# Side-chain changes in a nanobody against an M48 family peptidase

Target, an M48 family peptidase from Nitrososphaerota: MKLTEFRKAWIHNEIRCRVEQIGMPKQEIPRIILTRKEWLALPKELTHGLRTTTHKKLGTIRPRSRIMFLNVRSHRSLRQLRDTIIVELVHYWFPDLRHYSQFQQMKKALLKGKIPYKDFKIEATLKIPIE

Starting nanobody (VHH): QVQLVESGGGLVQAGGSLRLSCAASGSIPPIKKSGWYRQAPGKQRELVAVIDSGGDTEYADSVEGRSTISSDNAKNTVYLQLSSLKPEDTAVYYCNAGSDYDYSIVNAFPYWGQGTQVTVSS

Here is the predicted structure of the unmutated complex.
Amino acid sequence: MKLTEFRKAWIHNEIRCRVEQIGMPKQEIPRIILTRKEWLALPKELTHGLRTTTHKKLGTIRPRSRIMFLNVRSHRSLRQLRDTIIVELVHYWFPDLRHYSQFQQMKKALLKGKIPYKDFKIEATLKIPIE
Amino acid sequence: QVQLVESGGGLVQAGGSLRLSCAASGSIPPIKKSGWYRQAPGKQRELVAVIDSGGDTEYADSVEGRSTISSDNAKNTVYLQLSSLKPEDTAVYYCNAGSDYDYSIVNAFPYWGQGTQVTVSS
Repeated sequence: MKLTEFRKAWIHNEIRCRVEQIGMPKQEIPRIILTRKEWLALPKELTHGLRTTTHKKLGTIRPRSRIMFLNVRSHRSLRQLRDTIIVELVHYWFPDLRHYSQFQQMKKALLKGKIPYKDFKIEATLKIPIE
Repeated sequence: QVQLVESGGGLVQAGGSLRLSCAASGSIPPIKKSGWYRQAPGKQRELVAVIDSGGDTEYADSVEGRSTISSDNAKNTVYLQLSSLKPEDTAVYYCNAGSDYDYSIVNAFPYWGQGTQVTVSS
């Protein structure tokens, strides 16, 4: 999709809605990079060396640097872009949510506009056994 | 302190029209970008229309062909004309505005109004 002023505003609003759903504090909201040109212009320490592999990716996130890349040009619809936003934000805010079924439950709930993950009684902070 | 005030909402029959206004007051930079949003009960806020400083406009699919966003820079006012109104257009309508369109969440659209209720009866 082309990056238009409408699509920029749409992305901003979508991210704000989703961060409210999941209870993310304002200071933890990642910086949003919307073009490969901007992503490749970032200092290498922020992108951790995977800058050139973003050509065909739909999105990526660097939690320590608090940055997220959304490759708008590689998306075919706003629905697909919403899916990417939700996937990246869930990976960012719930890094311990490793079970595929729990991840899919969270994604479905957020897409339906349902309440934050903690109302699903998912224990995202369970210690993973070292085995 | 910058304030945005939405007005022009109300109760209207399906098929009717409304003109919403968003007036900026206080000591603000010139408005270069603005948008209209709406939030129906139990739903998330959604983008309706945008206008930039060059007068270029773009609309959500749900209101394309039934809405017109415009601005009057002399009055620091942005308008949203809604026509062929449907019950699903019932929502609180919000405007926002800014002098610069920065996609950092912290800086994008820094000013919001209080909203104006639009209710469309069948």

The site centred on the target's helical stretch from E5 to R18. Binder framework residues Y37, Q44, R45, L47 and A60 lay along it, CDR2 met target T4 and F6, and CDR1 formed a salt bridge with target E5. CDR3 reached target K8, H12, I15, I29 and L34.

Numbering is sequential along each chain, not by an antibody scheme, and residues are the binder's unless assigned to the target. All structures and outcomes here were predicted by a structural model and, though plausible, remain untested by experiment.

1. The variant D52R, Y59F, V106Y, F109L ranked far lower than the start, which remained the working design. Y59 had only grazed target F6, and V106 target R16, while D52 and F109 had no stable contacts. The variant could not be placed reliably, a loss these sparse contacts did not explain.

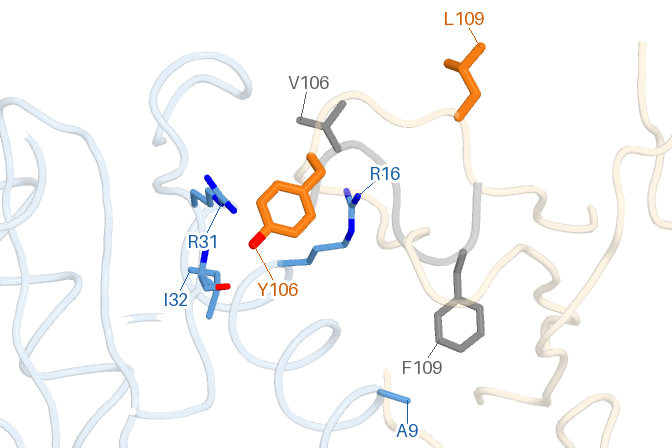
V106Y and F109L are overlaid on the earlier pose near target A9, R16, R31 and I32, with old side chains gray, new ones orange and target residues blue. Dashes in these pictures mark polar contacts in a single prediction; only those that persist from model to model count as bonds in the text.

2. With V50R, E58Y, Y59M and Y103N, predicted affinity fell sharply, and no dependable pose emerged. In CDR2, V50 and E58 had rested against target F6, with E58 also hydrogen-bonding to target T4. In CDR3, Y103 had covered target K8 and L34. A charged arginine may have suited the phenyl ring poorly, and asparagine offered less packing surface than tyrosine.

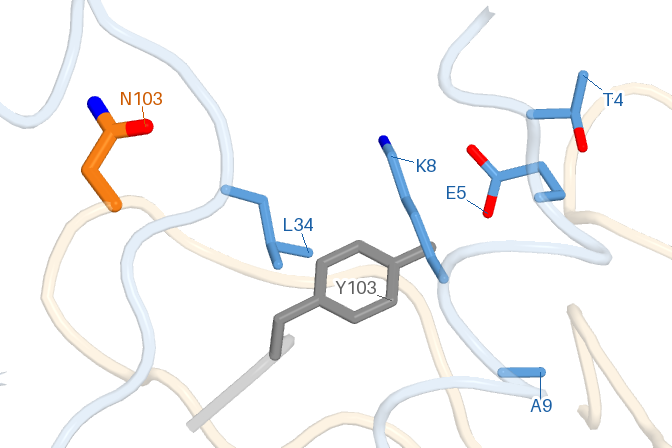
Y103N is shown on the earlier pose beside target E5, K8 and L34.

3. Combining V50Y, E58M and Y101L gave a much lower rank. The binding geometry became uncertain. Y101 had made no lasting contact, so the CDR2 changes were likelier causes: tyrosine could have crowded target F6, and methionine lacked the carboxylate suited to bonding with target T4.

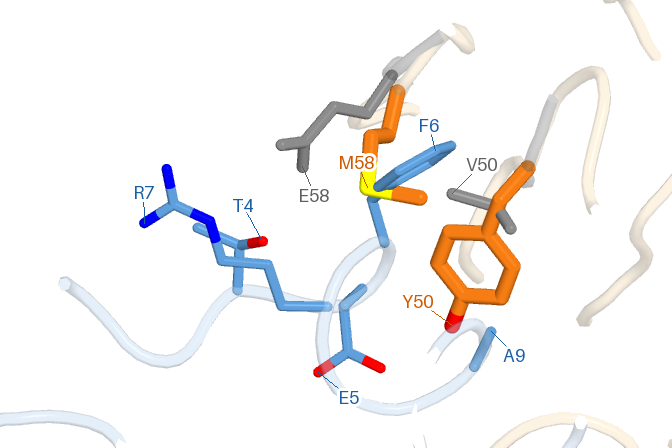
E58M and V50Y appear on the earlier pose with target T4, E5 and F6.

4. The changes K33N, E58S, Y103F and S104Q lowered predicted affinity greatly and left no reliable pose. Asparagine could not keep the CDR1 salt bridge to target E5, and serine was probably too short to reach target T4. Phenylalanine retained the ring of Y103 without its hydroxyl, while S104 had only brushed target H12. The four effects could not be separated.

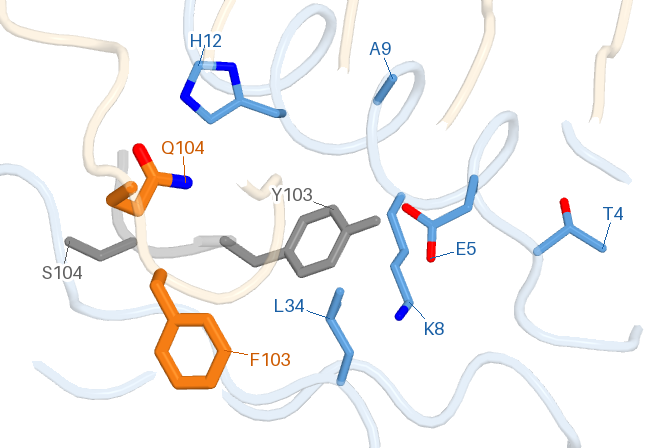
Y103F and S104Q are superimposed on the earlier pose near target K8, H12 and L34.

5. A variant carrying E58F, Y103W, S104R and I105L ranked far lower. Its position on the target was unresolved. I105 had fitted against target H12, I15 and I29, and a differently branched leucine with two enlarged neighbours may have disturbed that fit. The phenylalanine side chain at 58 could not hydrogen-bond to target T4.

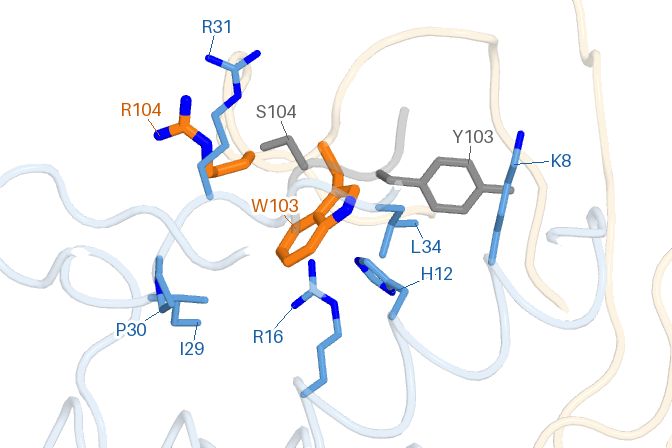
Y103W and S104R are drawn on the earlier pose with target K8, H12, R16 and L34.

6. After V50N, Y103I and A108L, predicted affinity fell steeply, with no trustworthy complex. A108 had lacked a stable contact. The other changes put a polar amide beside target F6 and removed the ring lying against target K8 and L34, plausibly weakening two nonpolar contacts at once.

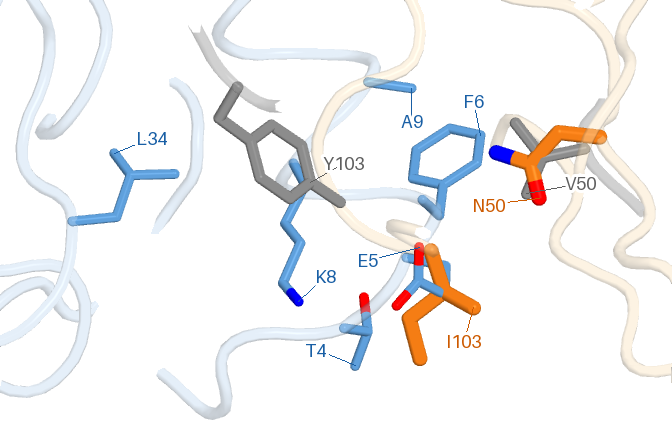
Y103I and V50N are laid over the earlier pose beside target F6, K8 and L34.

7. V50S, E58D and Y103V together ranked much lower. No pose was well defined. Aspartate kept the charge at 58 but shortened its reach toward target T4, while serine and valine offered less nonpolar surface to target F6, K8 and L34. Any of these could have mattered.

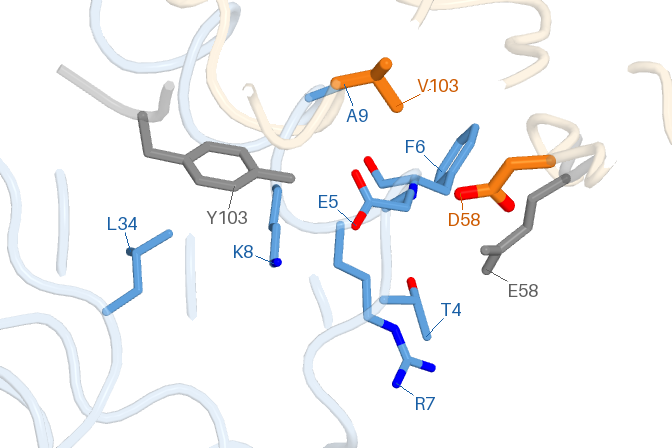
Y103V and E58D are shown on the earlier pose near target T4, F6, K8 and L34.

8. With Y101S, S104A, I105Y and A108S, all in CDR3, predicted affinity rose, and this variant became the working design. A104 packed against target A9, whereas serine had only skimmed target H12. Y105 kept the contact with target H12 but gave up target I15 and I29. Positions 101 and 108 still had no stable contacts, and F109 newly met target K26. The small nonpolar contact at 104 may have helped, although no change was isolated.

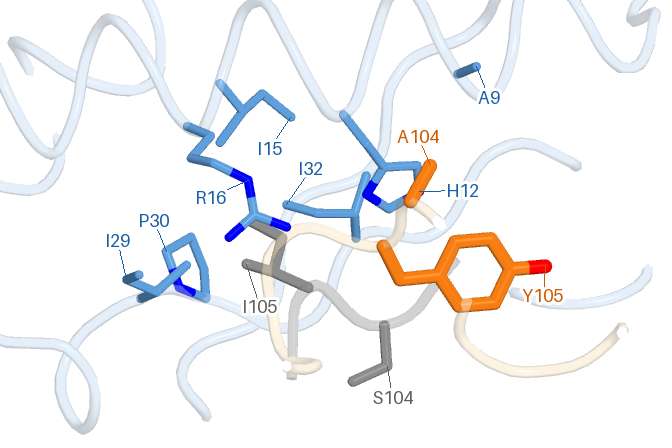
I105Y and S104A are shown with target A9, H12, I15 and I29.

9. The set P30S, Y105P, V106L, N107G ranked far lower than the new working design. It could not be positioned with confidence. Y105 had leaned on target H12, while V106 had made a backbone hydrogen bond to that histidine and nestled among target H12, I15, R16 and I29. P30 and N107 had contributed little or no contact. Proline's rigidity and glycine's flexibility may have reshaped this closely fitted loop.

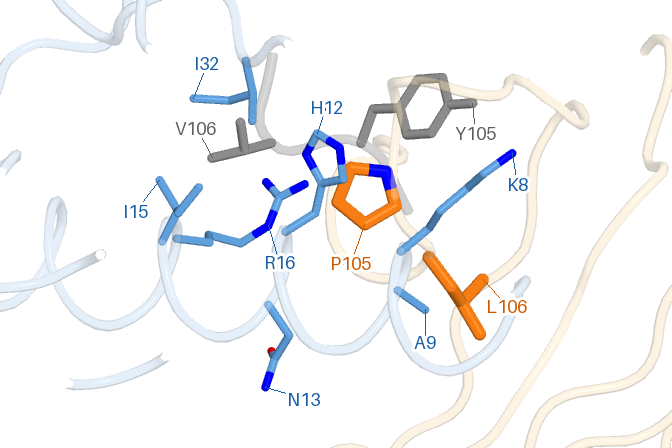
V106L and Y105P are overlaid on the earlier pose near target H12, I15 and R16.

10. For I28V, Y105P and S108G, the fall in predicted affinity was large, and the pose was uncertain. Of the replaced residues, only Y105 had made a stable contact, with target H12. Proline, which removes both the aromatic ring and a backbone NH, was therefore the likeliest cause.

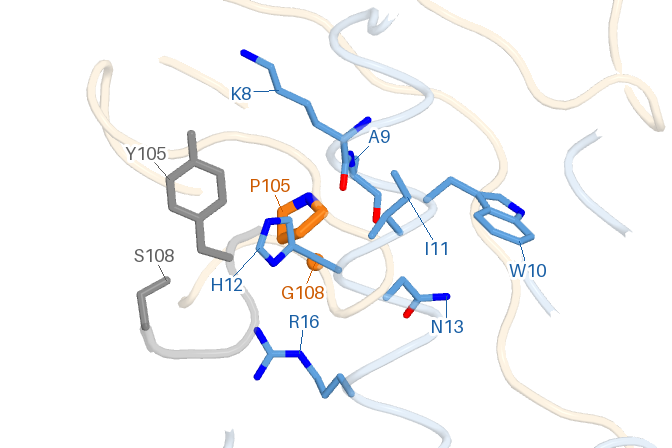
Y105P and S108G appear on the earlier pose with target A9, H12, N13 and R16.

11. The CDR3 variant A104V, Y105W, V106I, N107K ranked much lower. V104 lost the contact with target A9, and W105 only grazed target H12 and R16. I106 still met target H12 but lost the backbone hydrogen bond and the packing against target I15, R16 and I29. K107 merely brushed target K26. Four larger side chains apparently kept the loop from seating closely.

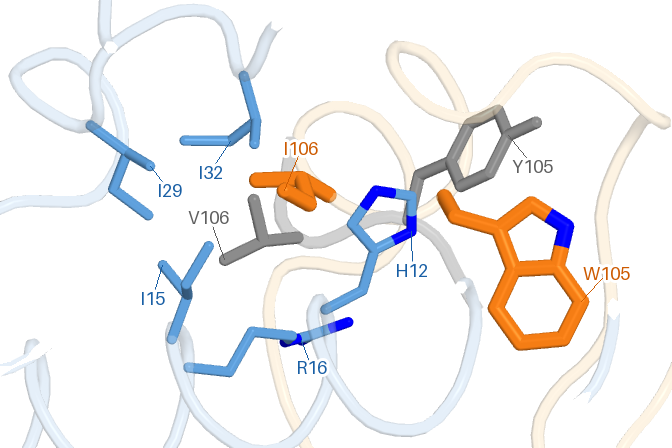
V106I and Y105W are shown beside target H12, I15, R16, I29 and I32.

12. K33V, F109L and P110A together ranked higher and were carried forward. V33 exchanged the salt bridge with target E5 for a faint touch, L109 lost the contact with target K26, and position 110 still had no stable partner. Elsewhere, V50 gained packing against target E5, E58 lost a hydrogen bond to the backbone of target F6, and D102 approached the like-charged target E38. These contacts did not readily explain the gain, but the salt bridge appeared dispensable here.

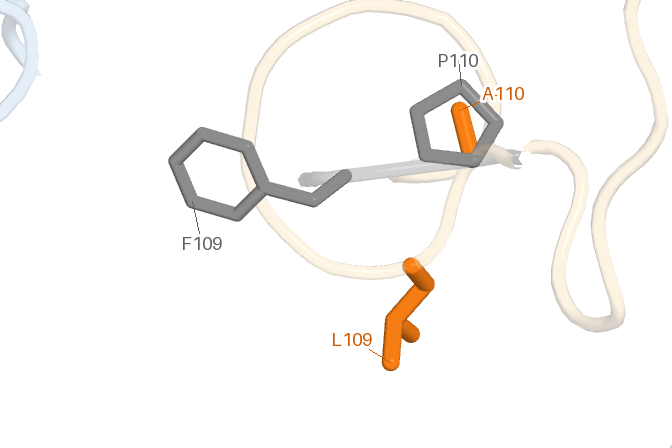
F109L and P110A are shown with the old binder laid onto the new pose and no target residue near enough to draw.

13. With E58D, S101N, D102G and V106Y, predicted affinity fell far below that of the working design, and no reliable pose remained. S101 had only skimmed target E5 and K8. Removing the charge near target E38 might have relieved repulsion, but any benefit was outweighed. V106 had packed against target H12 and made a backbone hydrogen bond to target R16, where tyrosine may have been too bulky. The shorter D58 may also have missed target T4.

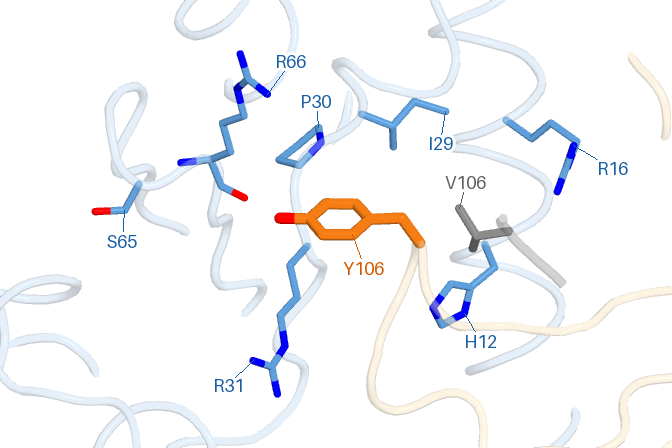
V106Y is superimposed on the earlier pose near target H12, R16, I29 and R31.

14. The variant S101E, D102N, Y105P ranked far lower. Its placement was unresolved. Asparagine removed the like charge near target E38, but glutamate introduced another near target E5. Y105 had lain against target A9 and H12, and another large loss involving proline suggested that it fitted poorly there.

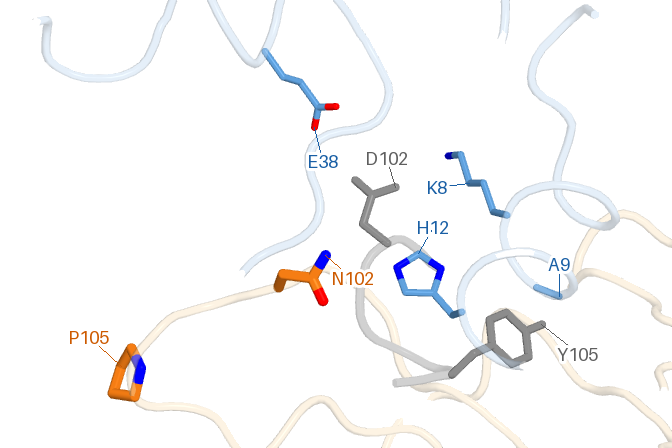
D102N and Y105P are drawn on the earlier pose with target K8, A9, H12 and E38.

15. After P30S, D56N and G98N, predicted affinity rose, and the changes were kept. These positions, one in each CDR, had no stable target contact before or after, and V50 lost its packing against target E5. The contacts did not account for the gain, which may have reflected loop shape.

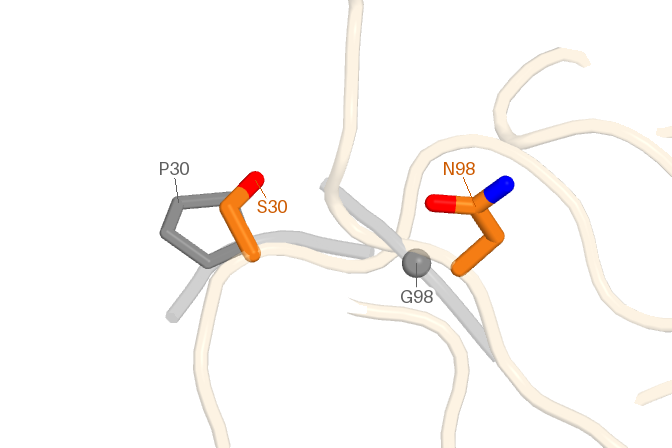
P30S and G98N are shown with no target residue close enough to draw.

The best design combined the changes of variants 8, 12 and 15, ranked far higher than the start and had a confidently predicted interface. Its sequence was: QVQLVESGGGLVQAGGSLRLSCAASGSIPSIKVSGWYRQAPGKQRELVAVIDSGGNTEYADSVEGRSTISSDNAKNTVYLQLSSLKPEDTAVYYCNANSDSDYAYVNSLAYWGQGTQVTVSS

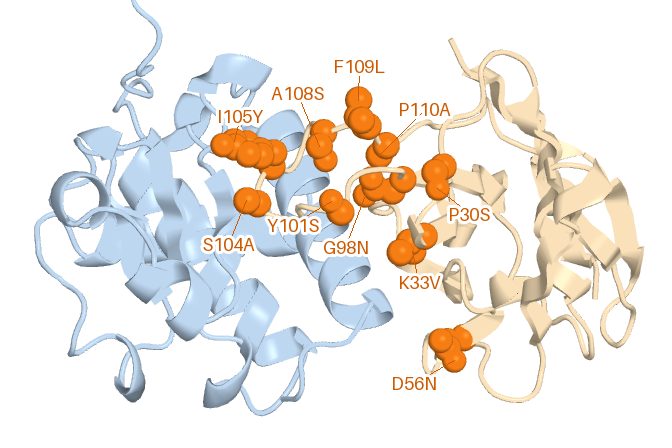
The final complex is shown with the target pale blue, the binder pale orange and side chains that differ from the start as orange spheres.

Overall, the predictions favored nonpolar packing around target F6 from L47, V50 and A60, with a glutamate at 58 that also hydrogen-bonded to target T4. V33 supplied a small nonpolar contact with target E5. The framework, never varied, held the rest of the helix: Y37 and R45 met target N13, and Q44 hydrogen-bonded to target E14 and R18.

In CDR3, the predictions favored tyrosines alternating with compact nonpolar residues. In the final model, Y103 lay against target K8 and H12, A104 made a backbone-to-backbone hydrogen bond with target I32, and Y105 rested on target R31. V106 sat among target I15, R16, I29 and I32. Because changes always came in groups, individual preferences remained inferences, but the predictions consistently disfavored variants that replaced V50, E58 or Y103, put proline at 105, or enlarged V106.